User: The target is uracil-DNA glycosylase from an unclassified Campylobacter: MTKSQIYRLYCYRAFGYKYVDEGFLLEDYDIWFDDLDKLKKELKFCNLCELCKTRNNVLIPSGNENAKIMIVFESPGFSADKNATAYNGQLGEKFFEIFEEVVGVSVKECYTTFLMKCRIPQNRKIDRNLLLKCAPYLSDEIRILKPKAVLSFGELCAKVLLRNDNLPSLDIIHGSLFKDSGITYIPTFGVNFLLSNPSRIDDFKSDLEKIKQSL

The starting nanobody is: QVQLVESGGGLVQTGGSLRLSCAASGRTSSINKMGWFRQAPGKEREFVSSIFWSDGSTFYANSVKGRFTISRDNAKNTVYLQMNSLKAEDTAVYYCAALPVIEIGGDTNYGLLYWGQGTQVTVSS

This is the structural model for those sequences.
């Protein structure tokens, strides 16, 4: 991270930039990193927000750094936080297995990341203050990677990626193609929703078919 | 600017059937999805069903799967909701909704739904 980027991070933390807060979801974020290796190195020891005090591990982005497909989860679950990987556990095994069957691409050829890089404690809500401190990583990842398609899980990921707090519910927008600057964003249902509603797995599979249309 | 007009609501007995229609007019070439929501008195508006305009893929709330069928007529810019095996809990105002094709960063209101005026469905014993 450059000295200028380090200074900007301290300013965000120290002074509560109201202009950044007010435009956070509607405007491009400031550039923190221009290189994924630097981003991952700084992320490994990140302490910008209070979640650093309760996490076991930060979830570092994984997979192919030249991928055409980016996969974005809202936040790490218990297994991901404990094992420092998105690929383990019921969530990773189930959804990635379905992904590979439907899309026909190995998840190792994709780029997997999180909106929030650290596990959210059970009674903590992801609010605007947490997003301000963590979402700029995701913004830089997209700007550097320049994927063709972004698959995102859950309403919060969709709102952040599409920069619109007033998005309709996922019931109507899931699987829709939202285009910006050569990137197609495909929102789908949140992981916990799909686990609690297994009858909606066919809807998730339908959303994955839309990814093929974007490649 | 898309305008949506619902029709086909009414009073029906439990176990009966109704077919709702929603005709779209205006800039209909920009429609990505159309769908149905409903709102019972004192409750929040809830999703019922939707259909992708391009390939006809359909989606249903769990409460209506197997009983309701959504379909479309692209030539008439119309969607239909065939409601069978109606129950008292299906009583609501039914709203048609359209999600336009969206490009982020333009001047359009991306992600915003267009709504019809609603049509009352009442299911009685």
């Amino acid at each position: 991270m450059t000295k200028s980027q380090i200074y900007r991070l301290y300013c965000y933390r120290a002074f509560g930039y109201k202009y950044v807060d007010e435009g956070f979801l509607l405007e491009d974020y400031d550039i923190w990193f221009d290189d994924l290796d630097k981003l991952k190195k700084e992320l490994k020891f990140c302490n910008l927000c209070e979640l650093c005090k309760t996490r076991n591990n930060v979830l570092i982005p994984s997979g192919n750094e030249n991928a055409k497909i980016m996969i974005v989860f809202e936040s790490p679950g218990f297994s991901a936080d404990k094992n420092a990987t998105a690929y383990n556990g019921q969530l990773g095994e189930k959804f990635f297995e379905i992904f590979e069957e439907v899309v026909g691409v190995s998840v190792k050829e994709c780029y997997t990341t999180f909106l929030m890089k650290c596990r959210i404690p059970q009674n903590r809500k992801i609010d605007r203050n947490l997003l301000l401190k963590c979402a700029p990583y995701l913004s830089d990842e997209i700007r550097i990677l320049k994927p063709k398609a972004v698959l995102s899980f859950g309403e919060l990921c969709a709102k952040v990626l599409l920069r619109n707090d007033n998005l309709p519910s996922l019931d109507i927008i899931h699987g829709s193609l939202f285009k910006d600057s050569g990137i197609t964003y495909i929102p789908t249902f949140g992981v916990n929703f799909l686990l609690s509603n297994p009858s909606r797995i066919d809807d998730f599979k339908s959303d994955l078919e839309k990814i093929k249309q974007s490649l | 600017q898309v305008q949506l007009v619902e029709s086909g609501g009414g009073l029906v007995q439990t176990g009966g059937s109704l077919r709702l229609s929603c005709a779209a007019s205006g800039r209909t070439s920009s429609i990505n999805k159309m769908g149905w929501f409903r709102q019972a008195p004192g409750k929040e508006r809830e999703f019922v069903s939707s259909i992708f305009w391009s390939d006809g893929s359909t989606f249903y709330a769990n409460s209506v799967k197997g009983r309701f069928t959504i379909s479309r007529d692209n030539a008439k810019n119309t969607v239909y909701l065939q409601m069978n095996s109606l129950k008292a809990e299906d009583t609501a105002v039914y709203y048609c909704a359209a999600l336009p094709v969206i490009e982020i960063g333009g001047d359009t209101n991306y992600g915003l739904l267009y709504w019809g005026q609603g049509t009352q469905v009442t299911v009685s014993s």

Where does it sit?

Model: Mainly along target residues Leu161 to Asp180, and against the helix carrying target Asp203, Ser206 and Lys210. All structures and outcomes here are computational predictions, not measurements. Numbering runs sequentially along each chain, without an antibody scheme.

User: What happens with tryptophan in place of the nanobody's Ile102 and tyrosine in place of Glu103?

Model: In CDR3, Ile102 rests on target Phe178, while Glu103 grazes target Lys179. Predicted affinity decreases sharply, and no reliable pose emerges. Two large rings may crowd this target strand.

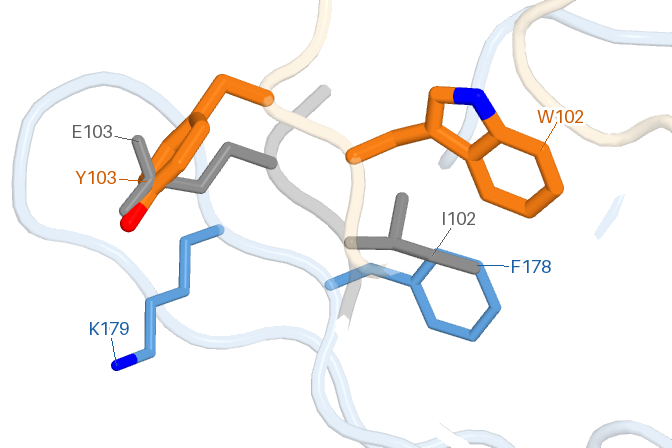
Tryptophan at 102 and tyrosine at 103 near target Phe178 and Lys179, with old side chains gray, new ones orange and target residues blue. Dashes in these pictures mark polar contacts in a single prediction; the text follows the consensus of the predictions, so the two can differ.

User: And asparagine in place of Asp55, with tryptophan in place of Tyr110?

Model: Asp55 in CDR2 forms a salt bridge with target Lys210. Tyr110 in CDR3 lies against target Leu162, Arg163 and Asn164, hydrogen bonding with each. The mutant is predicted to bind far more weakly. Its placement is uncertain; lost charge pairing or added bulk could be responsible.

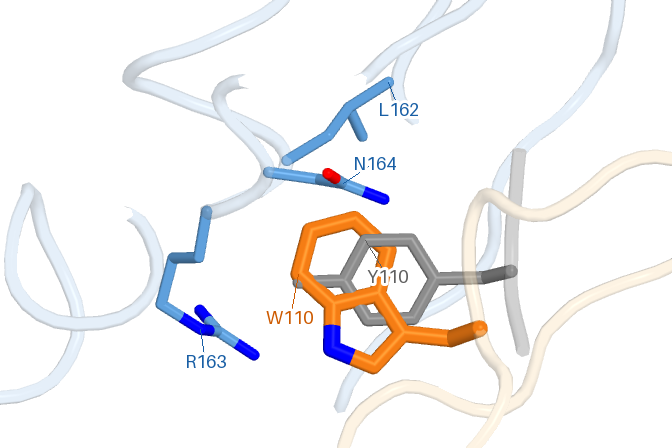
Tryptophan in place of Tyr110, with target Leu162, Arg163 and Asn164.

User: What about methionine in place of Ile104 and valine in place of Asp107?

Model: In CDR3, Ile104 contacts target Leu162 and Phe178 through Asp180, while Asp107 has no steady partner. The pair is predicted to boost binding, so this becomes the parent sequence, the base for subsequent comparison. Met104 keeps a backbone hydrogen bond to target Lys179 and reaches target Tyr185. Val107 brushes target Arg163, with which the nanobody's Asn109 gains a backbone hydrogen bond. Flexible methionine may fit better, though either substitution could be responsible.

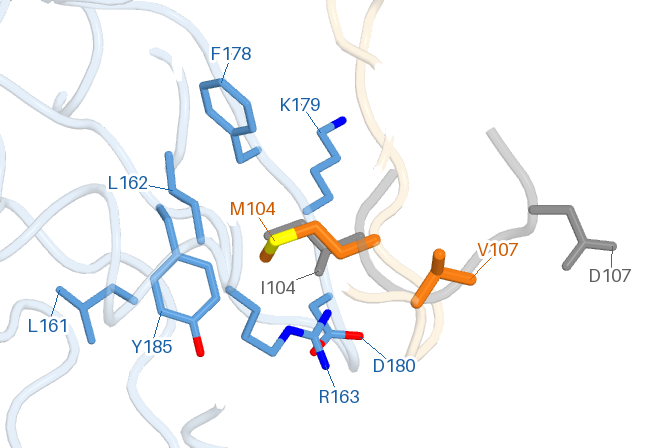
Methionine at 104 and valine at 107, with target Leu162, Arg163, Phe178 to Asp180 and Tyr185.

User: Alanine in place of Tyr110 and methionine in place of Leu113?

Model: Tyr110 hydrogen bonds with target Leu162 and Asn164, and Leu113 in CDR3 leans on target Pro168. This is predicted to diminish binding greatly. With no trustworthy pose, lost packing along the target loop is only a possible explanation.

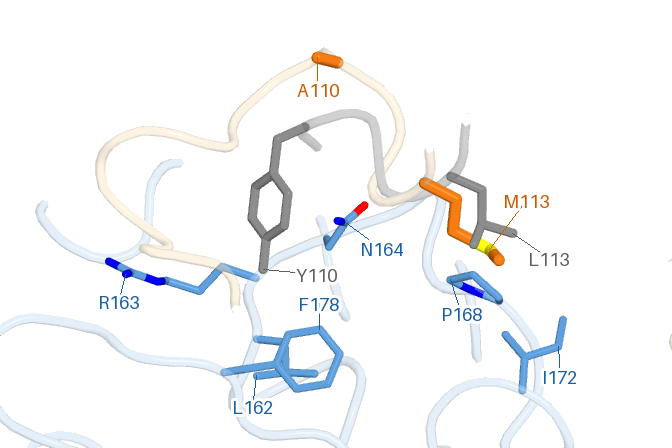
Alanine at 110 and methionine at 113, with target Leu162, Asn164 and Pro168.

User: How about tryptophan in place of Ser50 and leucine in place of Asn109?

Model: Ser50 in CDR2 skims target Asp171 and Ile172. Asn109 hydrogen bonds to the backbone of target Arg163 and Asp165. Predicted affinity decreases steeply, and the complex is unresolved. Leucine's side chain cannot hydrogen bond, and tryptophan may lack room.

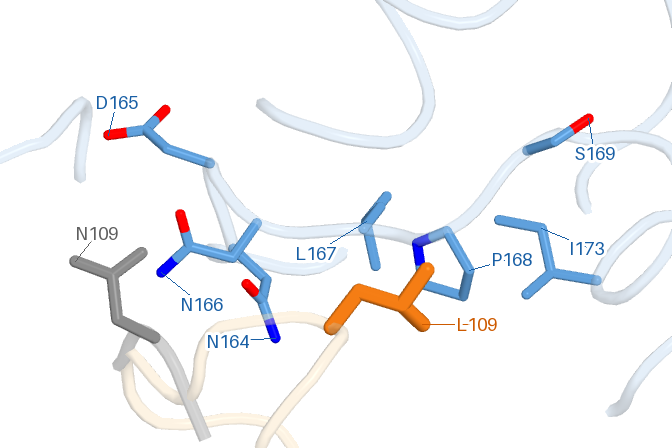
Leucine at 109, overlaid on the parent's pose, with target Asn164, Asp165 and Asn166.

User: Tyrosine in place of Phe52, with glutamate in place of Val107?

Model: Phe52 in CDR2 lies over target Gly175, Ser176 and Lys210; Val107 just reaches target Arg163. Much weaker binding is predicted, without a dependable pose. Adding a hydroxyl to a packed ring may be costly, but glutamate's effect cannot be separated.

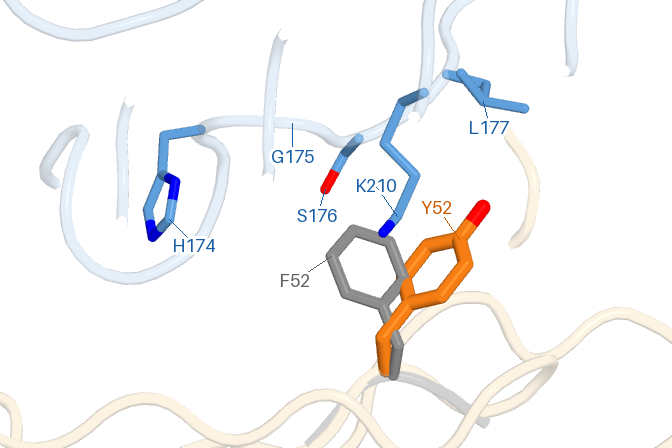
Tyrosine at 52, overlaid on the parent's pose, with target Gly175, Ser176 and Lys210.

User: What of isoleucine in place of Phe52 and tyrosine in place of Ile102?

Model: Phe52 covers that same patch, while Ile102 touches target Phe178 and pairs its backbone with target Lys179. The mutant is predicted to bind far more weakly. It has no settled position, perhaps because 52 loses its flat ring or 102 becomes too bulky.

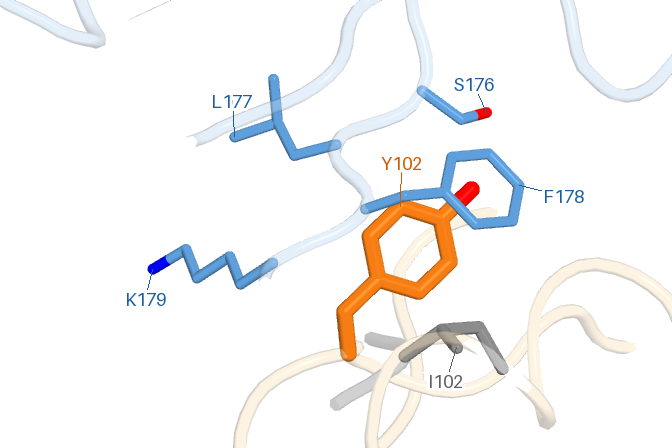
Tyrosine at 102, overlaid on the parent's pose, with target Ser176 to Lys179.

User: Asparagine in place of Gly106 and aspartate in place of Asn109?

Model: Gly106 in CDR3 lightly touches target Arg163 and Asp180; Asn109 bonds to the backbone of target Arg163 and Asp165. Predicted affinity decreases greatly, leaving no reliable pose. The new aspartate might repel target Asp165, or the loop may need glycine's flexibility.

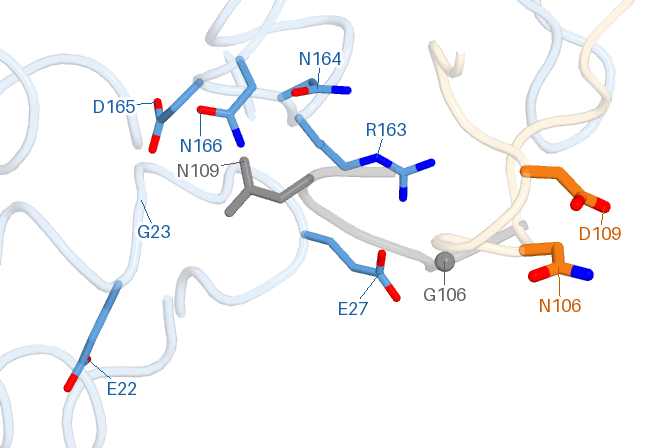
Asparagine at 106 and aspartate at 109, overlaid on the parent's pose, with target Arg163 to Asn166.

User: And aspartate in place of Asn32, with serine in place of Tyr110?

Model: Asn32 in CDR1 grazes target Ser176 and Leu177, and Tyr110 engages target Leu162 and Asn164. Predicted affinity increases, making this the parent sequence. Asp32 hydrogen bonds to target Ser176, and Ser110 keeps its backbone bond to target Asn164. The nanobody's Asn109 trades its backbone bond with target Arg163 for one with target Asn166. The ring is evidently dispensable here, and the new polar contacts may explain the gain.

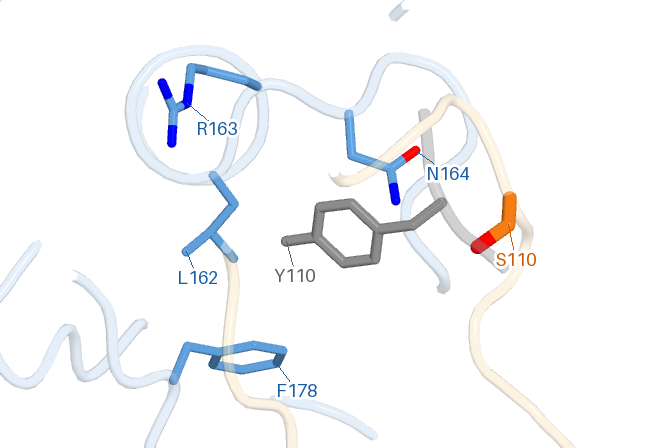
Serine in place of Tyr110, with target Leu162, Arg163 and Asn164.

User: Tyrosine in place of Phe52 and isoleucine in place of Leu112?

Model: Phe52 rests on target Gly175, Ser176 and Lys210, and Leu112 in CDR3 on target Pro168. The pair is predicted to diminish binding. Tyr52 hydrogen bonds to the backbone of target His174 and Gly175, while Ile112 contacts target Pro168 and Phe178. Those bonds may not repay the lost phenylalanine packing.

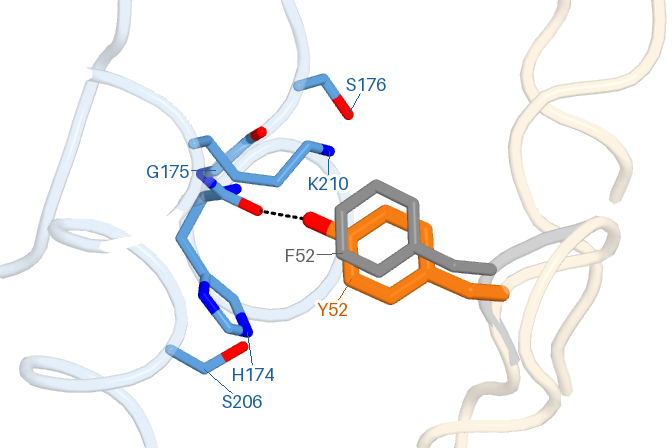
Tyrosine in place of Phe52, with target His174, Gly175, Ser176 and Lys210.

User: What about isoleucine in place of Phe59 and phenylalanine in place of Leu112?

Model: Phe59 in CDR2 sits against target His174, Asp203 and Ser206; Leu112 meets target Pro168. Binding is predicted to be far weaker, and the docking is uncertain. Isoleucine may cover the helix poorly, or the new ring may displace CDR3.

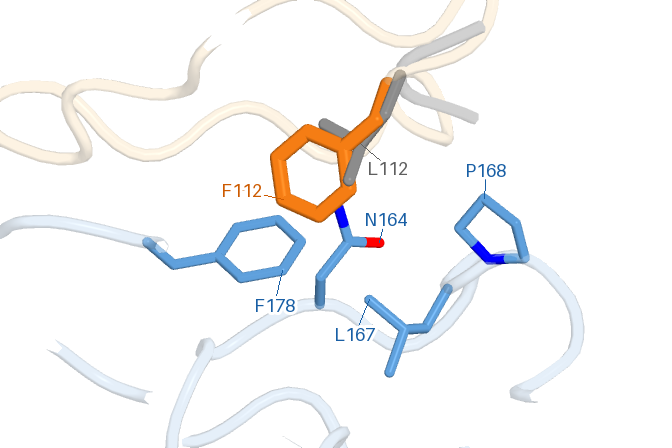
Phenylalanine at 112, with target Asn164, Leu167, Pro168 and Phe178.

User: Aspartate in place of Ser54, with valine in place of Ile102?

Model: Ser54 in CDR2 brushes target Lys210, while Ile102 contacts target Phe178 and Lys179. This mutant is predicted to bind more tightly and becomes the parent sequence. Val102 stays on target Phe178 but loses the backbone bond to target Lys179, and Asp54 has no stable partner. The contacts do not explain the gain.

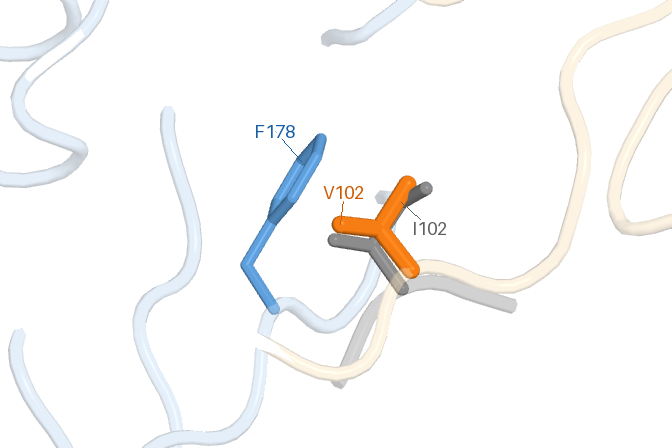
Valine in place of Ile102, beside target Phe178.

User: Glycine in place of Ser110 and alanine in place of Leu112?

Model: Ser110's backbone bonds to target Asn164, and Leu112 touches target Pro168. A large decrease in affinity is predicted. Gly110 keeps its bond and Val102 gains one to target Lys179, but Ala112 loses contact, and Asn109 loses its bonds to target Asp165 and Asn166. Trimming these side chains may loosen the loop.

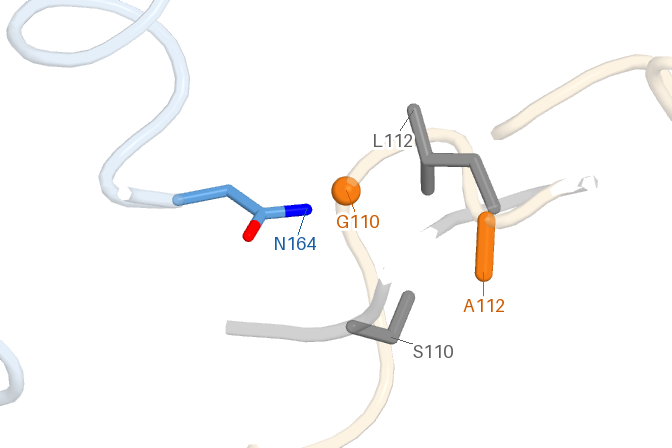
Glycine at 110 and alanine at 112 near target Asn164, with the parent overlaid on the mutant's pose.

User: How about histidine in place of Asp32 and leucine in place of Asn109?

Model: Asp32 hydrogen bonds to target Ser176, and Asn109 to target Asp165 and Asn166. Together they are predicted to diminish binding severely when replaced this way. No clear pose results, plausibly because polar contacts are disrupted in both loops.

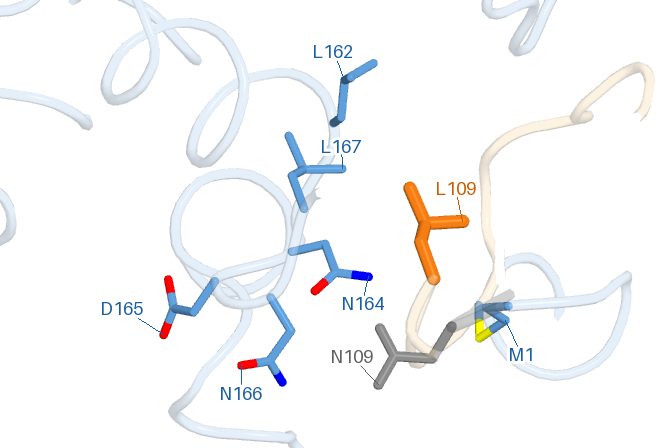
Leucine in place of Asn109, with target Asn164 to Leu167.

User: Proline in place of Leu99 and alanine in place of Ser110?

Model: Leu99 in CDR3 presses on target Ile173, and Ser110's backbone bonds to target Asn164. Predicted affinity decreases sharply, with no credible placement. Proline may distort the loop's base, though alanine could also contribute.

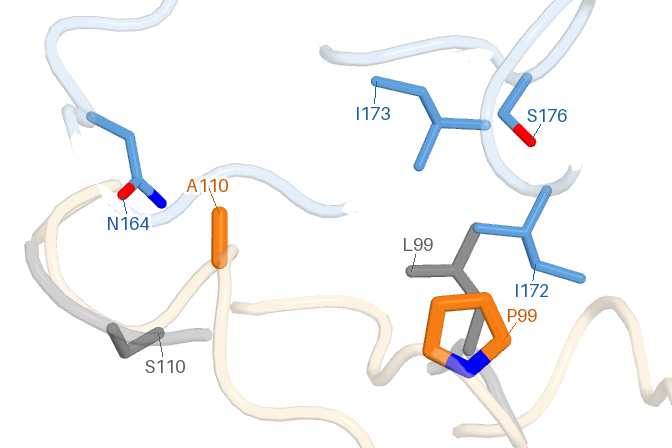
Proline at 99 and alanine at 110, overlaid on the parent's pose, with target Asn164 and Ile173.

User: And methionine in place of Val102, with glutamine in place of Ser110?

Model: Val102 meets target Phe178, and Ser110 target Asn164. The mutant is predicted to bind more weakly. Both contacts persist, and Met102 adds a backbone bond to target Lys179. However, framework Asn62 loses its hydrogen bond to target Ser199, as does Asn109 to the backbone of target Asn166. Longer side chains may shift the nanobody's seating.

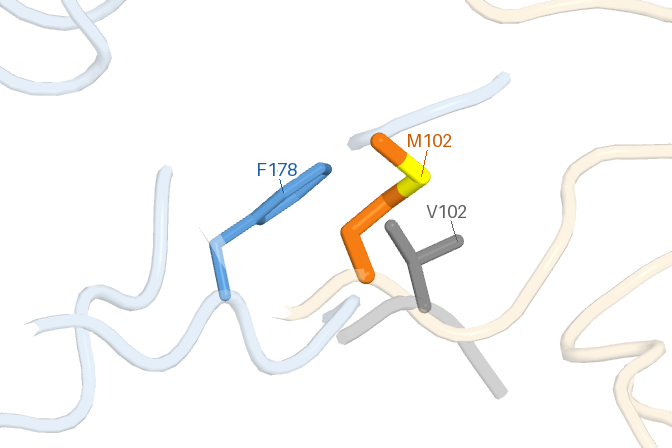
Methionine in place of Val102, beside target Phe178.

User: Alanine in place of Ser50 and tyrosine in place of Val102?

Model: Ser50 skims target Asp171 and Ile172, while Val102 rests on target Phe178. This is predicted to diminish binding greatly. Ala50 still grazes target Ile172, but Tyr102 leaves target Phe178 and only brushes target Lys179. Asn109 loses its bonds to the backbone of target Asp165 and Asn166. As in the other mutants with a ring at 102, bulk may unseat CDR3.

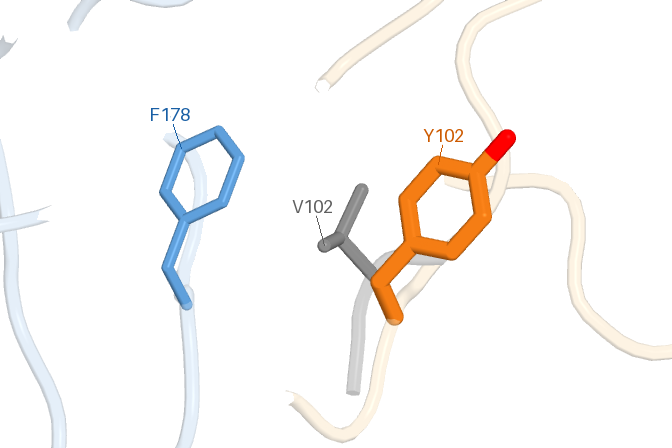
Tyrosine in place of Val102, with target Phe178.

User: What about histidine in place of Asn109 and phenylalanine in place of Leu112?

Model: Asn109 bonds with target Asp165 and Asn166, and Leu112 lies on target Pro168. Predicted affinity decreases steeply. Phe112 spreads across target Asn164, Leu167, Pro168 and Phe178, but His109 makes no lasting contact. Extra packing apparently cannot replace asparagine's hydrogen bonds.

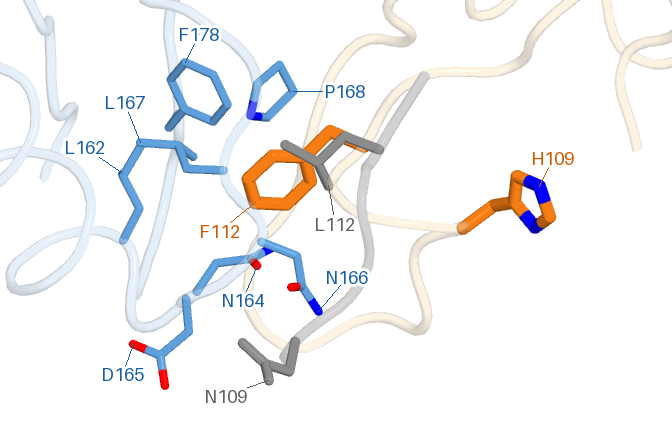
Histidine at 109 and phenylalanine at 112, with target Asn164 to Pro168 and Phe178.

User: Which design comes out best overall?

Model: The one carrying Asp32, Asp54, Val102, Met104, Val107 and Ser110. It has a confidently modelled interface and is predicted to bind far more tightly than the starting nanobody.

Its sequence is: QVQLVESGGGLVQTGGSLRLSCAASGRTSSIDKMGWFRQAPGKEREFVSSIFWDDGSTFYANSVKGRFTISRDNAKNTVYLQMNSLKAEDTAVYYCAALPVVEMGGVTNSGLLYWGQGTQVTVSS

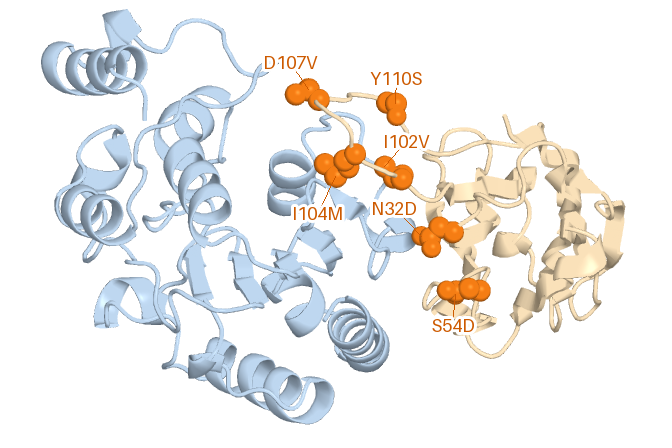
The final complex, with the target pale blue, the nanobody pale orange and side chains that differ from the start as orange spheres.

User: What does this target want from a binder?

Model: The predictions favor hydrophobic packing flanked by hydrogen bonds to the target's backbone. The nanobody's Phe37, Leu99 and Leu113 cover target Ile172 and Ile173, while its Lys33 bonds to the backbone of target Ile172 and His174. Phenylalanines at 52 and 59 bridge the target's His174 to Ser176 stretch and the neighboring helix, and aspartate at 32 bonds to target Ser176.

In CDR3, they favor compact valine at 102 against target Phe178, methionine at 104 against target Leu162 and Asp180, valine at 107 against target Arg163, and leucine at 112 against target Pro168. Asparagine at 109 and serine at 110 suit the target's polar Asn164 to Asn166 loop.

They disfavor aromatic rings at 102, proline at 99, and replacing the nanobody's Phe52, Phe59, Asn109 or Leu112. Because the substitutions come in pairs, each single-position preference remains an inference.